Scientist: The target is an ABM domain-containing protein: MLIQTRSMVIEKGHSDKVLERFNGPTPVVDMPGLIDFSVMVNKKSKEHEEVMVLIRWESEEAWKNWEKSDAHIQGHRNKRGQEKPAYLISTTVNMYEVQTVKTGTGTVQQ

The starting nanobody, numbered sequentially, is: QVQLVESGGGMVQPGGSLRLSCAASGFTDDGYDDAWVRRAPGKGPEWVSVILGGSGYTYYADSVKGRFTISRDNAKNTLYLQMNSLKPEDTALYYCARELNDGLSFDYYQETYWGQGTQVTVSS

All structures and binding effects here come from computation rather than measurement.

What does the binder mutation L52D do? In CDR2, L52 rests against the target's E67, K68 and I73.

Colleague: Predicted affinity is lower, and no reliable pose emerges. Aspartate probably gives up nonpolar contact while bringing a negative charge near E67.

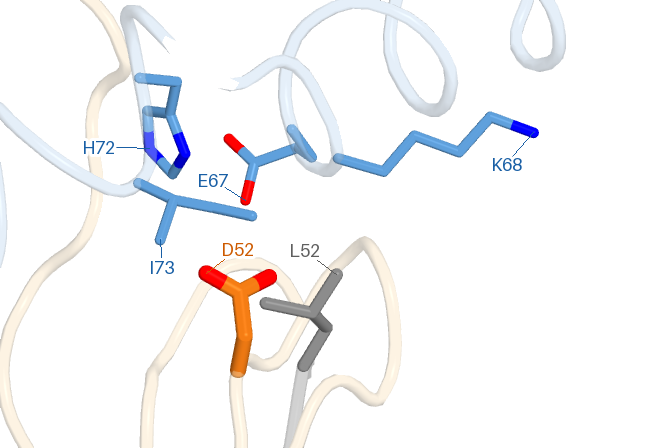
L52D near target E67, K68, H72 and I73, with the old side chain gray, the new one orange and target residues blue. These views use one predicted model apiece and draw its polar contacts as dashes; the text goes by what most predictions agree on, which may be fewer bonds.

Scientist: And D33K in CDR1? D33 hydrogen-bonds to target H72 and H76 but sits near the like-charged E67.

Colleague: Predicted affinity is far lower. With no dependable pose, the cause is unclear, though lysine may be too long here.

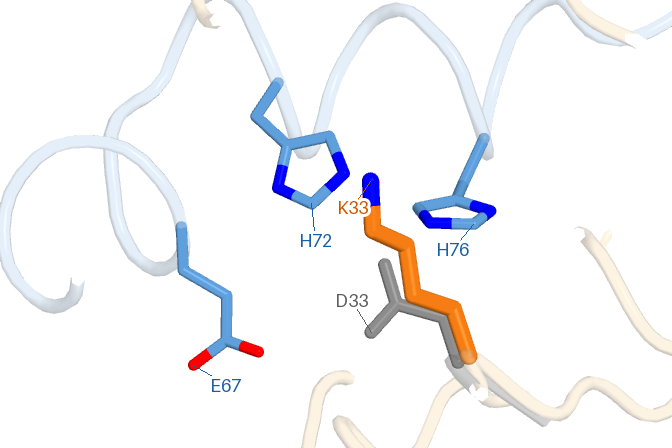
D33K laid onto the parent's pose, with target E67, H72 and H76.

Scientist: What about shortening two side chains with L52V and E99D? In CDR3, E99 hydrogen-bonds to target H76 and forms a salt bridge with K79.

Colleague: Predicted affinity is about the same, so the parent stays. V52 touches only target E67, while D99 keeps the salt bridge without the hydrogen bond. The shorter pair seems tolerated.

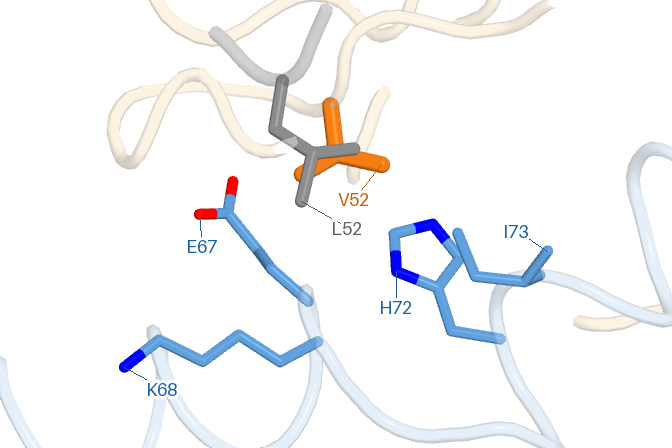
L52V beside target E67, K68, H72 and I73.

Scientist: Suppose that same leucine becomes aromatic, with L52F?

Colleague: This variant has higher predicted affinity and becomes the parent. F52 lies against target E67, H72, I73 and H76. The ring probably covers this helical surface better, outweighing the loss of binder D33's hydrogen bonds.

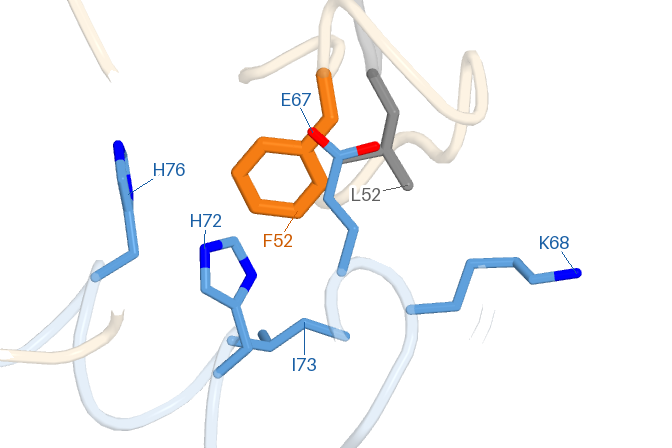
L52F with target E67, K68, H72, I73 and H76.

Scientist: How about G53R with L100W? G53 in CDR2 grazes target E67, and L100 in CDR3 contacts the strand residues T91 and V93.

Colleague: They give much lower predicted affinity and no trustworthy pose. Either bulky replacement could crowd the interface.

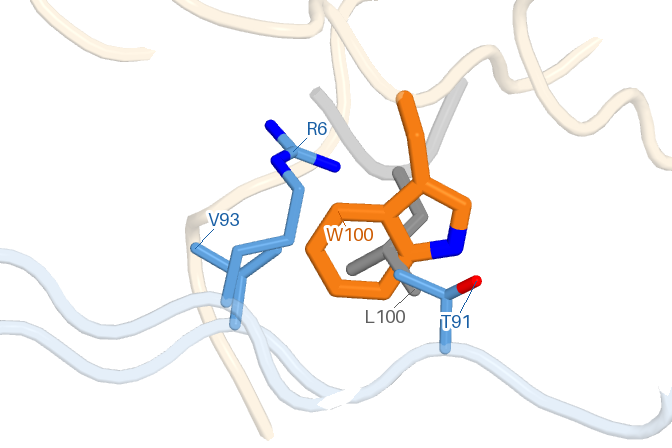
L100W near target R6, T91 and V93.

Scientist: And Y108L with Q110Y, in CDR3? Y108 touches target M8, V18 and R21, while Q110 brushes R6 and H76.

Colleague: Predicted affinity is lower than the parent's. L108 meets target R6 and F22, and Y110 meets K79. These contacts may not replace those of the original ring, though neither mutation is isolated.

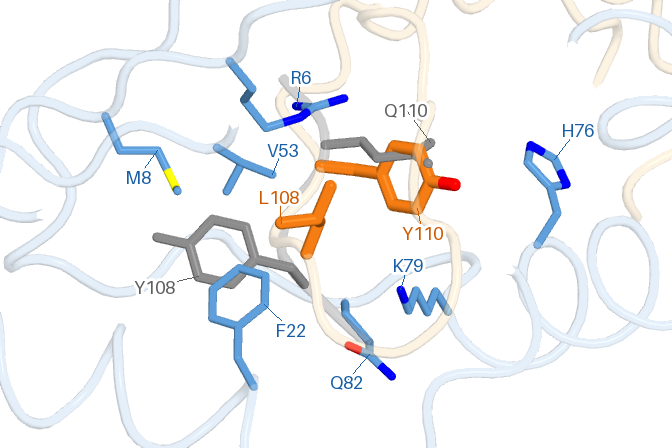
Y108L and Q110Y among target residues including R6, M8, F22 and K79.

Scientist: G56 in CDR2 has no stable target contact. What happens with G56R?

Colleague: Predicted affinity ends up far lower, without a reliable pose. Contacts don't explain it, but the turn may need glycine's backbone freedom.

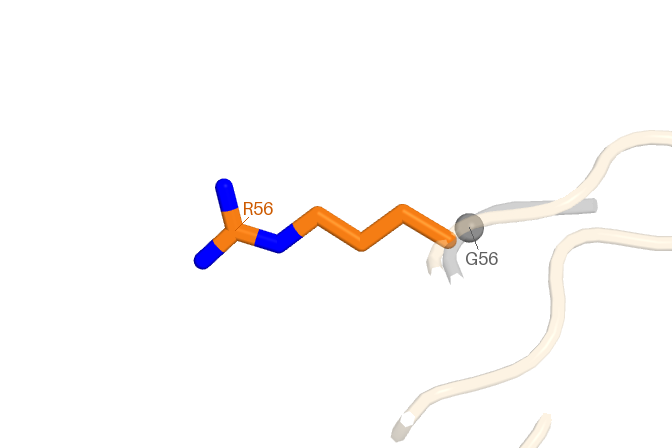
G56R, with no target residue close enough to draw.

Scientist: What about D107L in CDR3? D107 makes a backbone hydrogen bond to target R21.

Colleague: Predicted affinity is higher, and the mutation is carried forward. L107 keeps that bond and adds contact with target F22, whose ring probably suits a nonpolar neighbor better than a carboxylate.

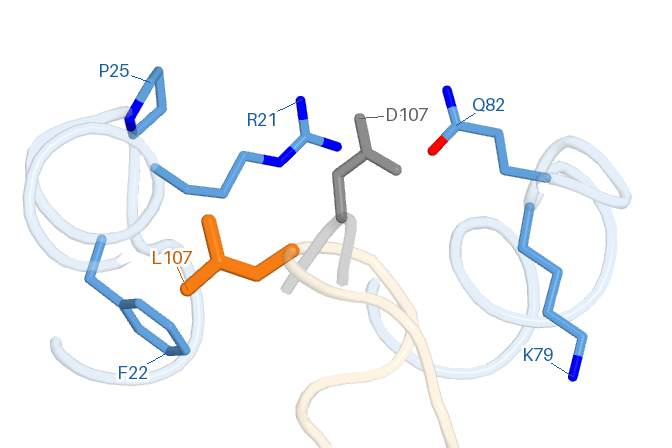
D107L with target R21, F22, P25, K79 and Q82.

Scientist: And Y59V with S105N? Y59 in CDR2 hydrogen-bonds to target H76 and leans on R77, while S105 in CDR3 touches H76.

Colleague: The pair has lower predicted affinity. V59 touches target I73 instead, and N105 only skims the surface. Losing tyrosine's reach and hydroxyl may matter, but either mutation could be responsible.

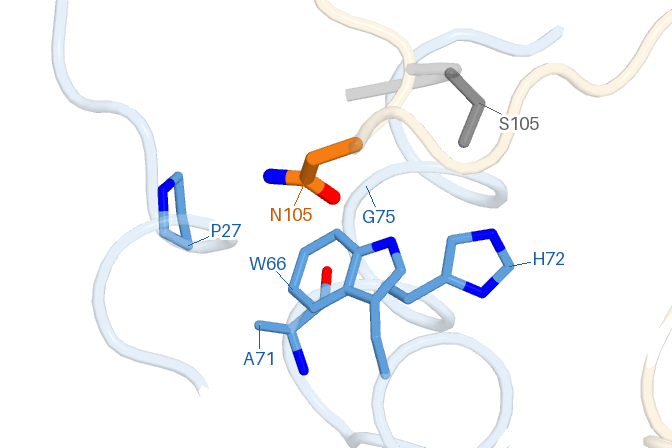
S105N near target W66, H72 and G75, with the parent laid onto the new pose.

Scientist: What do G103P and F106G do to CDR3? G103 makes a backbone hydrogen bond to target W66, and F106 contacts T26, P27, W66 and G75.

Colleague: Together they give higher predicted affinity, so both join the parent. P103 nestles against target Q4, R6, I55 and V93, while G106 makes little contact. Binder L104 gains target R6, F22 and V53. Stiffening one position and freeing another may reseat the loop against the strands.

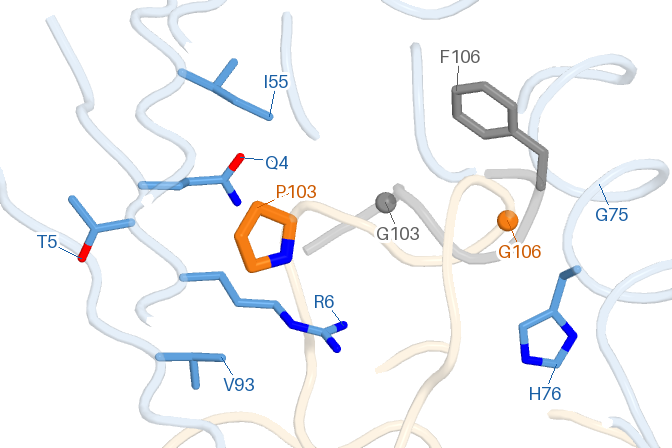
G103P and F106G with target residues including Q4, R6, I55, H76 and V93.

Scientist: How about V50N in CDR2 with N101H in CDR3? V50 touches target H76, and N101 hydrogen-bonds to E67.

Colleague: Predicted affinity is lower. N50 still touches H76, and H101 bonds to target R6 and W63. However, binder positions 54 and 101 both lose hydrogen bonds to E67, which may outweigh the gains.

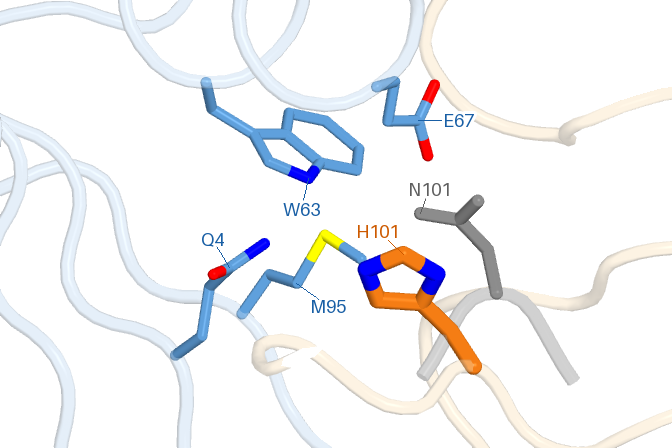
N101H near target Q4, W63, E67 and M95.

Scientist: And Y109Q? This CDR3 tyrosine lies along the target loop at Q82, E83, K84, P85 and L88, with a backbone hydrogen bond to R6.

Colleague: That mutation alone leaves predicted affinity far lower. Q109 retains only the Q82 contact, suggesting that the target loop needs a broad ring to rest on.

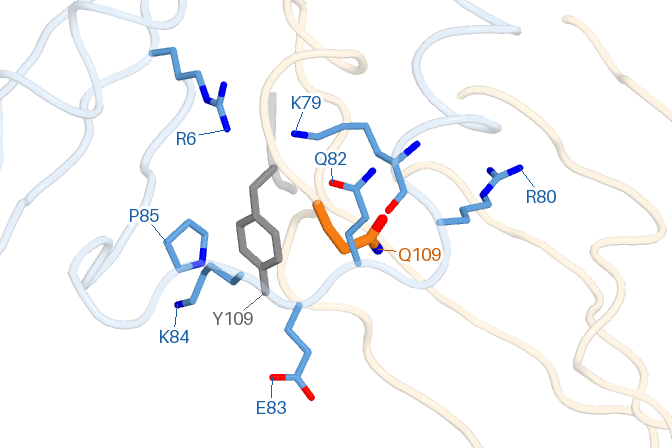
Y109Q with target residues including R6, Q82, E83, K84 and P85.

Scientist: What about G106T with L107Q? G106 lightly brushes the target around H72 and G75, and L107 now contacts T26, V28 and W66.

Colleague: This variant's predicted affinity is much lower. T106 presses on target H72 and G75. Q107 bonds to the backbone of target P25 and keeps T26, but loses V28 and W66. A polar amide may suit that patch poorly, and threonine may also restrict the loop.

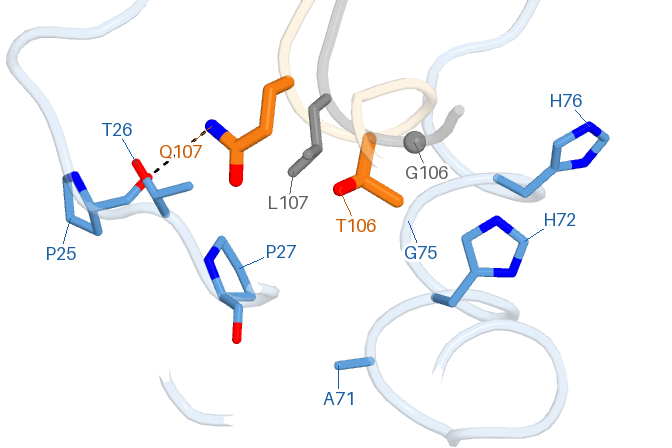
G106T and L107Q near target residues including P25, T26, H72 and G75.

Scientist: And S55W in CDR2? S55 touches target K64 and K68, and bonds to E67 through both backbone and side chain.

Colleague: Predicted affinity is far lower. W55 reaches target W63 and keeps a hydrogen bond to E67, but the backbone bonds from binder positions 54 and 55 disappear. Its bulk probably displaces the turn.

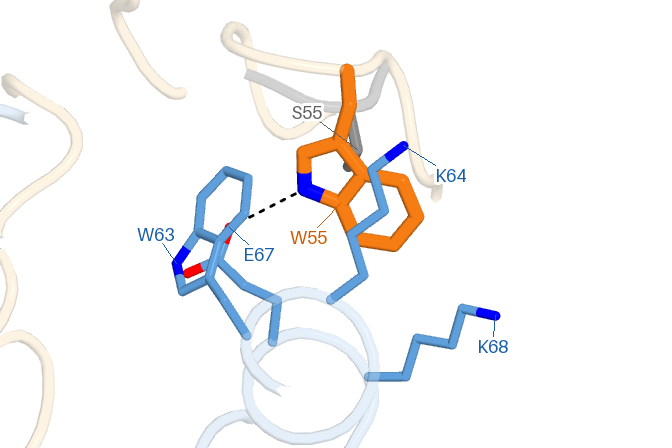
S55W with target W63, K64, E67 and K68, with the parent laid onto the new pose.

Scientist: What of Y59Q with Y108M? Y59 now touches target I73 and R77 and bonds to H76 and R80, while Y108 contacts M8, R21 and F22.

Colleague: The result is much lower predicted affinity. Q59 keeps target I73 and bonds to R77 instead, and M108 loses R21. Both positions may favor aromatic rings, as the earlier variants also suggest, though neither is changed alone.

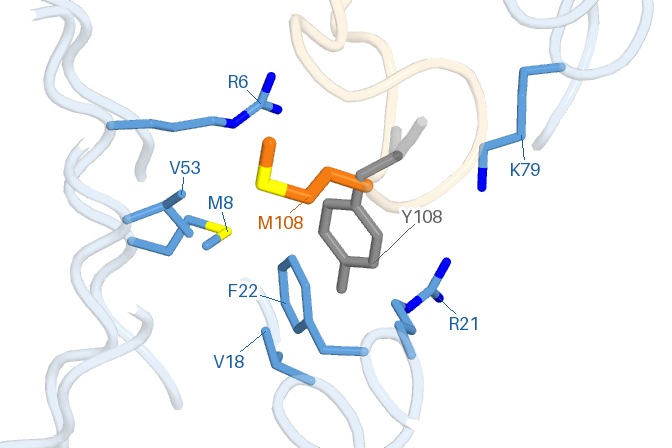
Y108M among target residues including M8, V18, R21 and F22.

Scientist: And S105G with L107D? S105 now hydrogen-bonds to target H72, and L107 sits against T26, V28 and W66.

Colleague: Predicted affinity comes out lower. G105 makes only glancing contact, and D107 trades the nonpolar patch for backbone bonds to target R21 and Q82. That fits a preference for leucine at 107, although losing serine's hydroxyl may contribute.

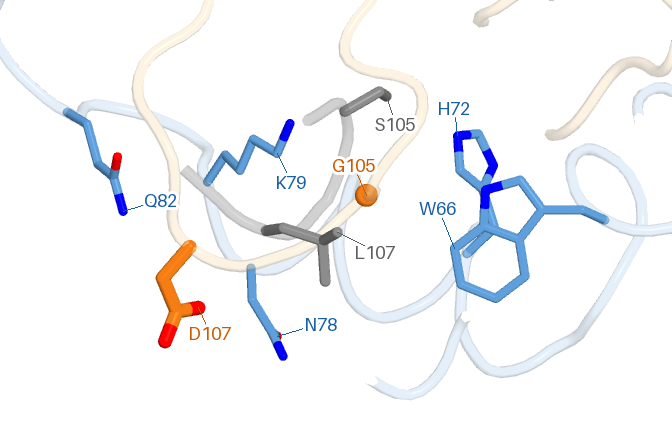
S105G and L107D near target W66, H72, K79 and Q82, with the parent laid onto the new pose.

Scientist: How about D102S with L104W in CDR3? D102 forms a salt bridge with target R6 and touches V93, while L104 contacts R6, F22, F37 and V53.

Colleague: Predicted affinity is far lower. W104 touches more of the target, but S102 lacks the salt bridge, and binder P103 loses target R6 and V93. Lost charge pairing, crowding or both could explain it.

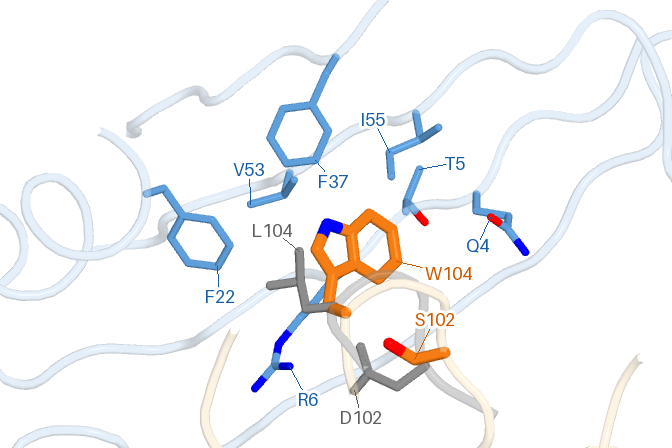
D102S and L104W with target residues including R6, F22, F37 and V53.

Scientist: Which variant ranks best overall?

Colleague: The one carrying L52F, G103P, F106G and D107L, with a confidently modelled interface and far higher predicted affinity than the start: QVQLVESGGGMVQPGGSLRLSCAASGFTDDGYDDAWVRRAPGKGPEWVSVIFGGSGYTYYADSVKGRFTISRDNAKNTLYLQMNSLKPEDTALYYCARELNDPLSGLYYQETYWGQGTQVTVSS

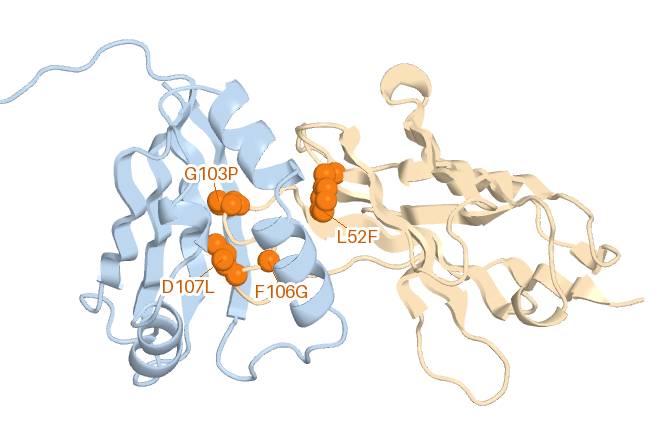
The final complex, with the target pale blue, the binder pale orange and side chains that differ from the start as orange spheres.

Scientist: So what does this target want from a binder?

Colleague: In CDR2, the predictions favor an aromatic F52 against the target's helical surface and a compact turn, including S55 and G56, that lets positions 54 and 55 bond to target E67. In CDR3, they favor a nonpolar L107 and a broad Y109 ring along the target loop around P85.

Paired mutations give less direct support for P103 with G106, an acidic D102 facing target R6, a medium-sized hydrophobic L104, a hydrogen-bonding N101, and tyrosines at 59 and 108. The predictions disfavor aspartate at 52, lysine at 33, bulk in the CDR2 turn, and polar replacements at 107 or 109.